Side-chain requirements of a nanobody against the protease inhibitor Inh

The binding site on Inh, a protease inhibitor from Rhodobacterales, poses a mixed chemical problem. Its strands present aromatic side chains, while the adjoining loops and helix carry aspartates, so a binder must cover nonpolar surface while accommodating charged groups. The structures described here are predicted, and every outcome is computed from them rather than measured.

Target sequence: MMRCLVACLICAATPLWAEEPLDGAAFEARVTGKTLTFQVQGQSYGAEQYLPGRRVIWAFDGGPCHAGHWFEPDPGRICFRYDHDPGDLQCWAFFDDGGQLRARFEGALPQDDLIEARRSPVPLACPGPDVGV

Starting nanobody sequence: QVQLVESGGGLVQAGDSLRLSCAASGLTSSIRAMGWFRQAPGREREFVASIKSDGTTKYGTDSVKGRFAISRDNAKNTMYLQMNSLKPEDTAVYYCAAKRPGPGRYDWQYWGQGTQVTVSS

Backbone model:
Amino acid sequence: MMRCLVACLICAATPLWAEEPLDGAAFEARVTGKTLTFQVQGQSYGAEQYLPGRRVIWAFDGGPCHAGHWFEPDPGRICFRYDHDPGDLQCWAFFDDGGQLRARFEGALPQDDLIEARRSPVPLACPGPDVGV
Amino acid sequence: QVQLVESGGGLVQAGDSLRLSCAASGLTSSIRAMGWFRQAPGREREFVASIKSDGTTKYGTDSVKGRFAISRDNAKNTMYLQMNSLKPEDTAVYYCAAKRPGPGRYDWQYWGQGTQVTVSS
């Protein structure tokens, strides 16, 4: 019985089902108008409010808010630039994992992924009037 | 999420060299930058040097430039600070720091406990 041919080809094809990241249009439709909280390994990491015009406001858990924007320089590559550090570009891939976003920093391993913990239409709570607008 | 452990501090004489190490563990694959800071008694914490994941380096003041060299071994998740021609004014607690992704050029998220460097005249 020739079971080895099928098993070998199927084992070699394990990368065939590699995840496809959301493109910019799909990402925009998913996040715009929402505030998302992110965790890493079940611990709170931060939150990002997504505004119309691809604008964002980010805060680390308990930290100050930072305004910025995102853009898609290549399909599936979502890059963020924040106003206080415009020379520092941060690029990510976003995956839809059963209705939750999973974010992978460019070049990082999957175990370091951020996981969406909550999605809300409520704006990010920021200390003081000098945040964002 | 990221733990940092410094080593290599100690008591040395002026003109000596010392190599500090900082081992990172935990969620290290997304570390964007690592750096060294120092704090002398009664003074504010001072930036010494940093290195990004792409190898780009920055140094704090001209007084450390040319004497100190920062490097990183990505395979070991370890950063080093080679300190040459040490002076008494280099005496401080030296802290390792690291960034994961997020805004804040000056917002270092993870810090070690520090290692004492003492340079006697």

Numbering is sequential along each chain and follows no antibody scheme. Each step makes one substitution in the parent, the best nanobody up to that point.

1. Ser30Lys replaces a CDR1 serine that lies against target Asp112 and hydrogen bonds to it through the backbone. Predicted affinity stands far below that of the parent. No reliable binding arrangement emerges, suggesting that lysine is too long here despite its complementary charge.

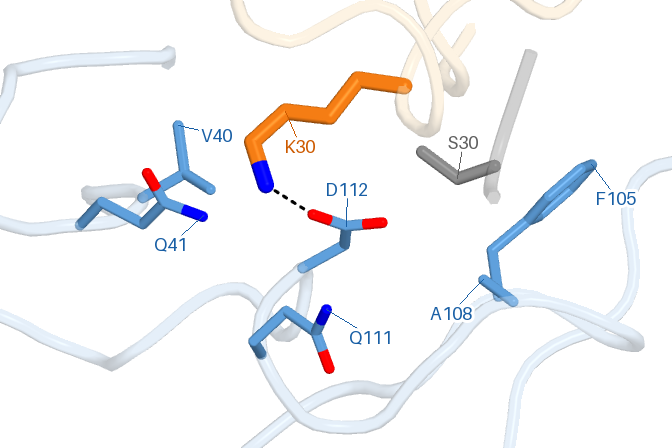
Ser30Lys near target Val40, Gln41 and Asp112, with the old side chain gray, the new one orange and target residues blue. Each close-up shows one of several predicted models, with close polar atoms joined by dashes; only those that persist from model to model count as bonds in the text.

2. Arg32Leu removes a CDR1 arginine that forms a salt bridge with target Asp88 and rests on target Gln90 and Phe105. Predicted affinity is essentially maintained, and the parent is retained. Leucine only grazes these residues, but binder Lys52 now pairs with Asp88, which may compensate.

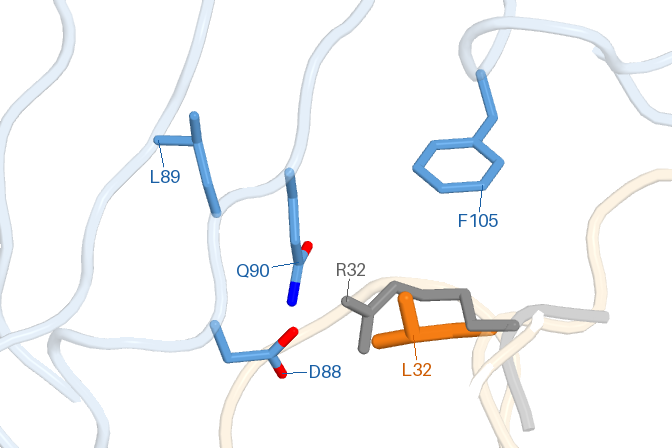
Arg32Leu with target Asp88, Gln90 and Phe105.

3. Arg105Met neutralizes a CDR3 residue lying against target Asp85. The variant is expected to keep roughly the parent's affinity and is not adopted. Methionine merely brushes target Asp88, so the arginine's contact appears dispensable.

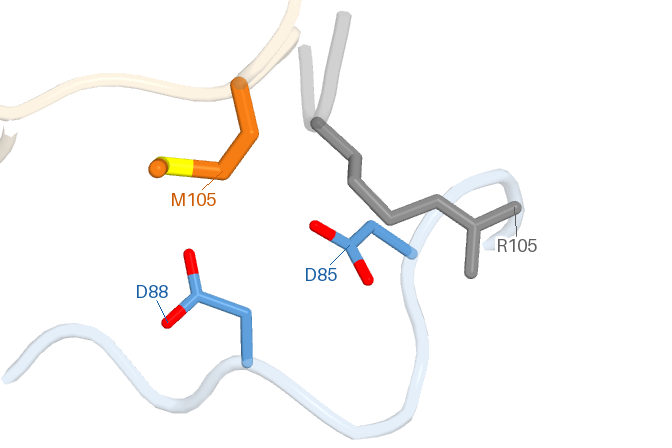
Arg105Met with target Asp85 and Asp88.

4. Ser29Tyr enlarges a CDR1 serine that sits against target Leu109, hydrogen bonds to its backbone, and bonds to target Asp112 through both side chain and backbone. Computed affinity falls below the parent's. The complex cannot be placed with confidence, probably because a ring does not fit this compact network.

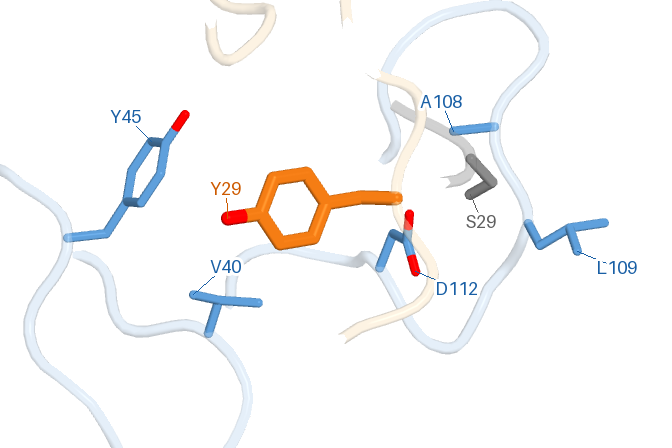
Ser29Tyr laid onto the earlier design's pose, with target Tyr45, Leu109 and Asp112.

5. Ser29His puts a smaller, polar ring in place of the same serine, between target Leu109 and Asp112. Predicted affinity decreases sharply. The binding arrangement is again uncertain, and hydrogen-bonding capacity alone seems insufficient without serine's small size.

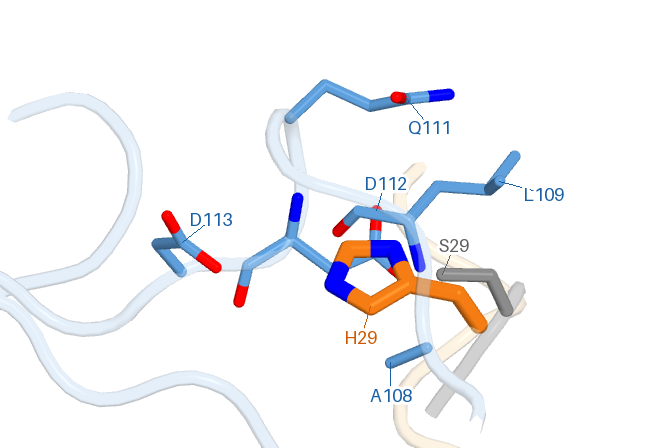
Ser29His laid onto the earlier design's pose, with target Leu109, Gln111 and Asp112.

6. Arg105Glu reverses the charge of the residue resting on target Asp85. The variant is predicted to gain affinity and becomes the parent. Glutamate makes only marginal contact with target His84, so the contacts do not explain the gain.

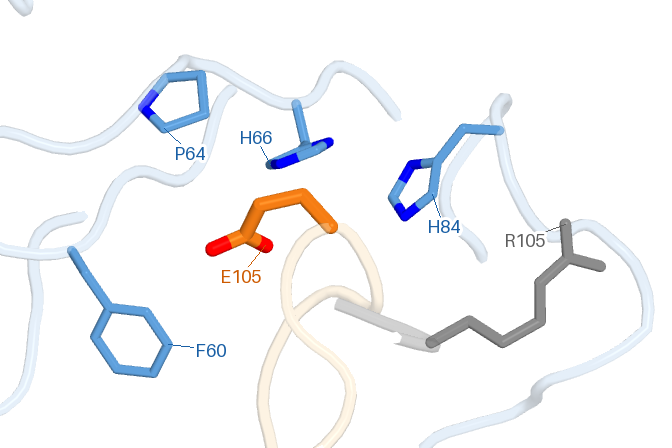
Arg105Glu, with the old binder laid onto the new pose, near target Phe60, His66 and His84.

7. Arg32Gly deletes the side chain that meets target Asp88, Gln90 and Phe105. Modelled affinity lies far below the parent's, and no dependable complex results. Since leucine was tolerated in the earlier parent, lost bulk or added loop flexibility is a likelier cause than lost charge.

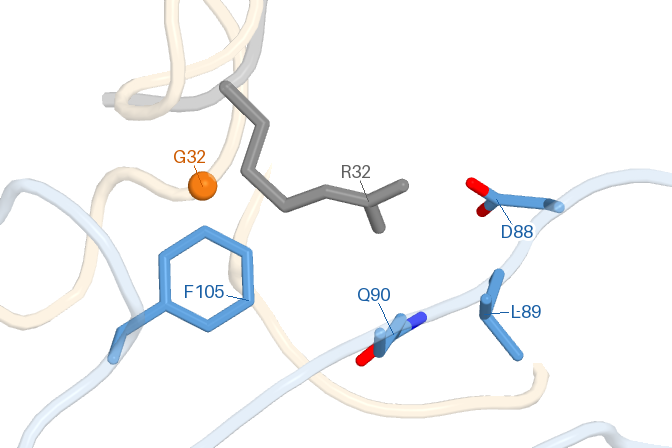
Arg32Gly with target Asp88, Gln90 and Phe105.

8. Gly26Glu adds an acidic side chain where CDR1 just grazes target Gln111. Predicted affinity decreases. Glutamate finds no stable partner and the nanobody shifts: its Leu27 leaves target Gln41 and Asp112, and its Ser29 loses the bond to target Leu109. Glycine may permit a loop conformation that supports these neighbors.

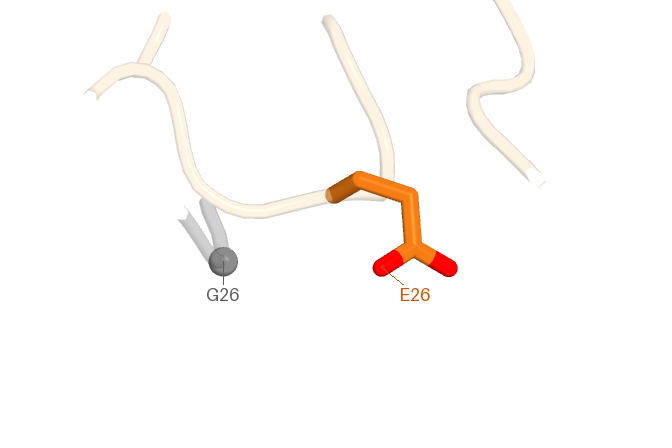
Gly26Glu, with no target residue close enough to be drawn.

9. Tyr106Val shrinks a CDR3 residue that has no persistent target contact. The variant should, by prediction, keep about the same affinity, and the parent stays. Valine likewise engages nothing, and a backbone hydrogen bond from binder Gly104 to target His84 disappears. The aromatic ring seems unnecessary.

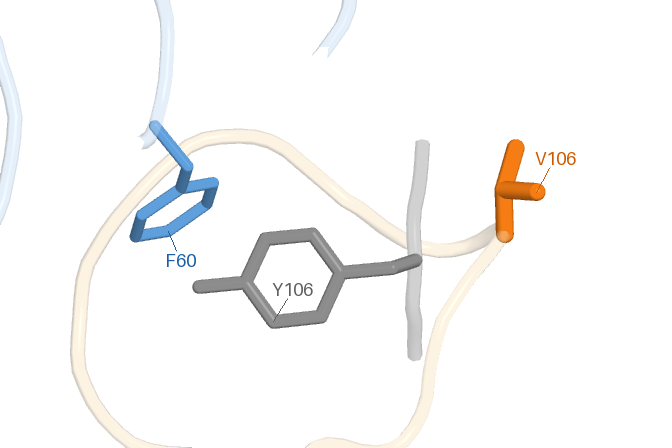
Tyr106Val with target Phe60.

10. Tyr106Asp makes this same noncontacting position acidic. Computed affinity stands above the parent's, and the substitution is carried forward. Aspartate has no steady partner either. Binder Arg100 gains packing on target Phe60, while it and binder Ser30 lose some contacts with target Asp112. This mixed exchange offers no clear explanation, and the effect is presumably indirect.

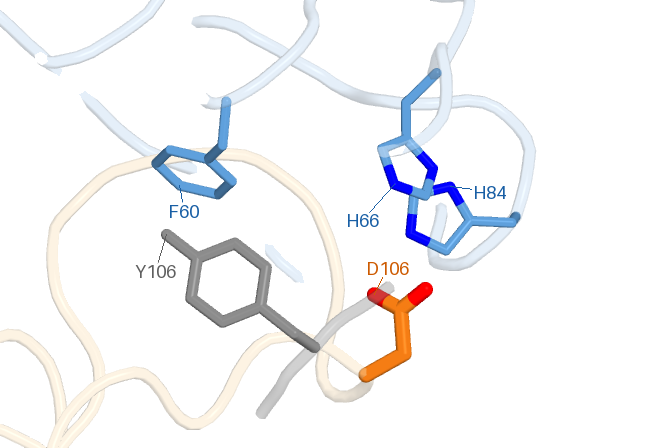
Tyr106Asp with target Phe60, His66 and His84.

11. Ser30Tyr enlarges a residue now held only by its backbone hydrogen bond to target Asp112. Predicted affinity decreases greatly. Tyrosine lies against target Val40 and Asp112, but binder Ser29 loses its contacts with target Leu109 and its backbone bond to Asp112. As with lysine, bulk here probably disturbs the seating of CDR1.

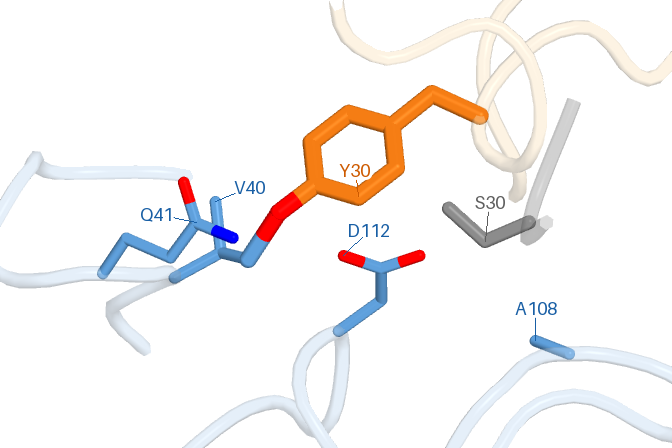
Ser30Tyr with target Val40, Gln41 and Asp112.

12. Gly104Arg introduces a long cationic side chain where CDR3 lightly touches target His84. The variant is expected to lose much affinity. No credible arrangement is obtained, so the cause is uncertain, though the charged guanidinium group may be poorly accommodated among the nearby rings.

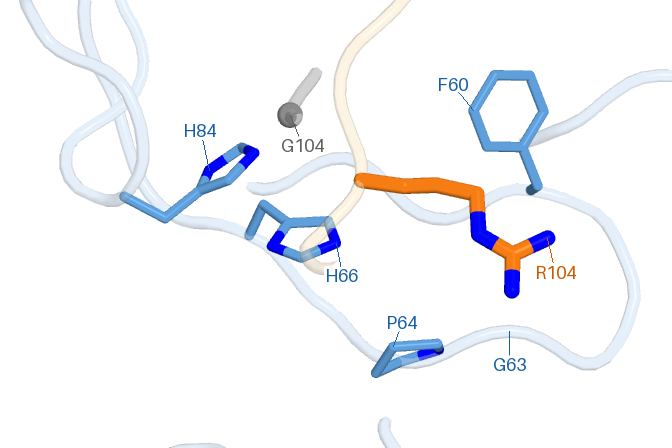
Gly104Arg with target Phe60, His66 and His84.

13. Asp106Leu exchanges the noncontacting aspartate for a hydrophobic residue. Modelled affinity stands below the parent's. Leucine also makes no lasting contact. Aspartate thus outperforms tyrosine, valine and leucine, perhaps through solvation or loop conformation.

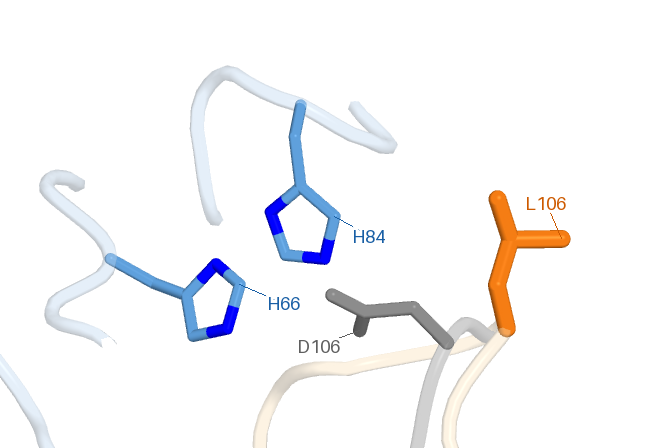
Asp106Leu with target His66 and His84.

14. Pro101Tyr replaces a CDR3 proline that nestles against target Trp92 and Phe105 and hydrogen bonds through its backbone to target Tyr45. Predicted affinity drops steeply. The complex is no longer well defined, suggesting that this aromatic patch suits a compact, rigid residue.

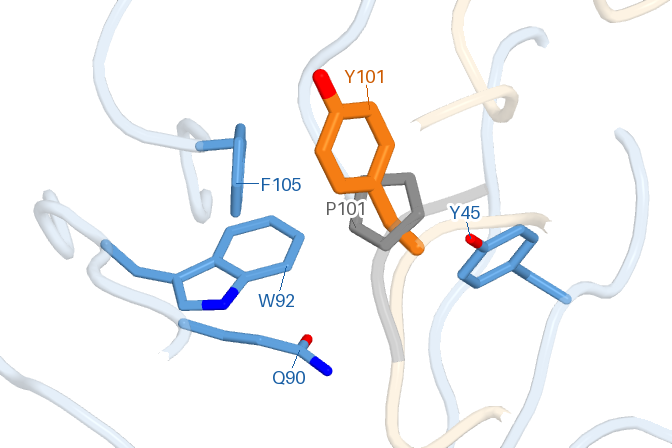
Pro101Tyr with target Tyr45, Trp92 and Phe105.

15. Ser29Gly removes the side chain that lies against target Ala108 and Leu109 and hydrogen bonds to Leu109 and Asp112. The variant is predicted to lose affinity. Only the backbone bond to Asp112 survives. Together with the ring substitutions, this implies that both serine's size and its hydroxyl matter.

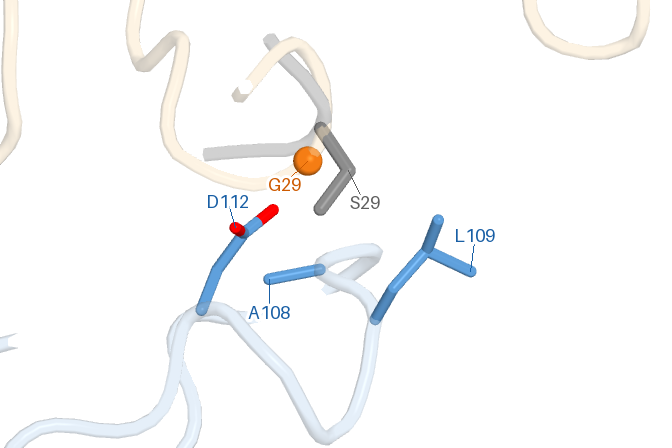
Ser29Gly with target Ala108, Leu109 and Asp112.

16. Pro103Ala opens the ring of a CDR3 proline resting on target Trp58, His66 and Tyr82. Computed affinity exceeds the parent's, and the variant succeeds it. Alanine keeps all three contacts. Binder Ser30 regains packing and a hydrogen bond with target Asp112 and reaches target Phe105, while binder Arg100 leaves target Phe60. A less constrained CDR3 may allow CDR1 to settle more closely.

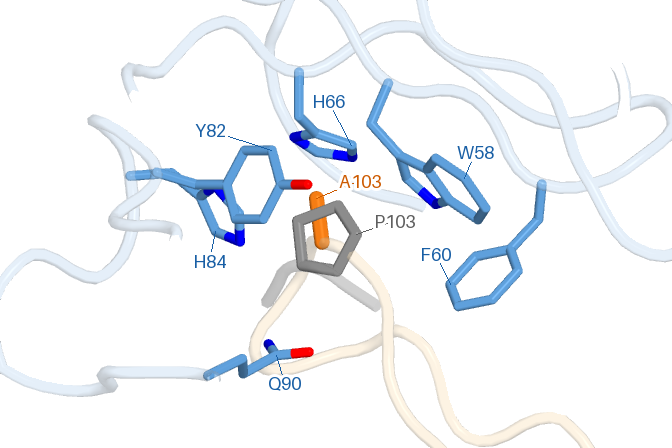
Pro103Ala with target Trp58, His66 and Tyr82.

17. Gly104Met adds a flexible, nonpolar side chain to a residue whose backbone now hydrogen bonds to target His84. Predicted affinity increases, and the substitution is kept. Methionine lies against target His66, Tyr82 and Asp85. Binder Ala103 moves from target Trp58 and His66 to Phe60 and gains a backbone bond to target Gln90. Binder Gly102 bonds to Trp58, and binder Ser30 releases target Phe105. An uncharged chain probably suits these rings better than arginine, although arginine was tested with Pro103 still present.

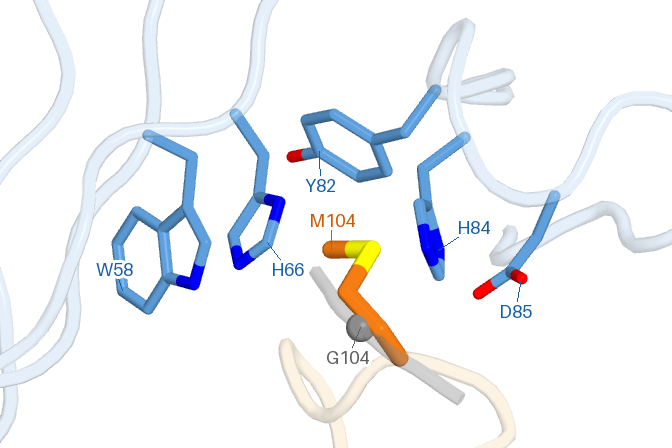
Gly104Met with target His66, Tyr82 and Asp85.

The best design overall combines Pro103Ala, Gly104Met, Arg105Glu and Tyr106Asp. Its interface is confidently modelled, and its predicted affinity is far above that of the starting nanobody.

Final sequence: QVQLVESGGGLVQAGDSLRLSCAASGLTSSIRAMGWFRQAPGREREFVASIKSDGTTKYGTDSVKGRFAISRDNAKNTMYLQMNSLKPEDTAVYYCAAKRPGAMEDDWQYWGQGTQVTVSS

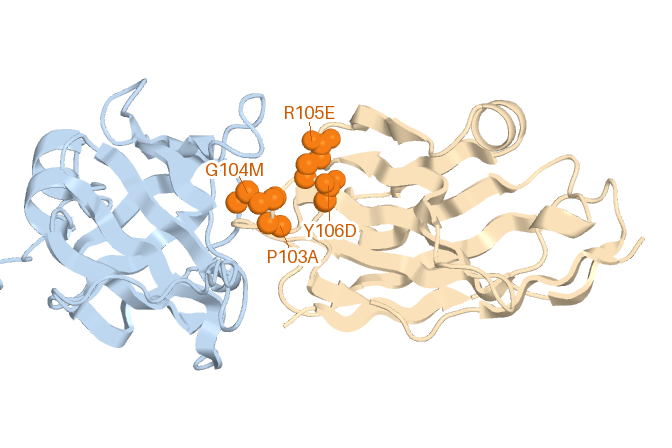
The whole final complex, with the target pale blue, the binder pale orange and the side chains that differ from the start as orange spheres.

The predictions favor a binder that holds two regions of Inh. In CDR1, Ser29 and Ser30 supply small, polar side chains to target Asp112, with Ser29 also bonding to target Leu109. Gly26 appears to help Leu27 rest on target Val40 and Gln41. Position 32 needs a side chain, though not necessarily the arginine that pairs with target Asp88.

In CDR3, the aromatic surface is best served by compact Pro101 against target Trp92 and Phe105, small Ala103 against target Phe60, and uncharged Met104 against target His66 and Tyr82. Backbone hydrogen bonds to target Tyr45, Trp58 and Gln90 accompany this packing. Acidic residues are favored at binder positions 105 and 106, but not through evident charge pairing: Glu105 ends up bonded through its backbone to target Asp85, close to a like charge. The predictions argue against bulk at binder positions 29, 30 and 101, glycine at 29 or 32, glutamate at 26, arginine at 104, and leucine in place of Asp106.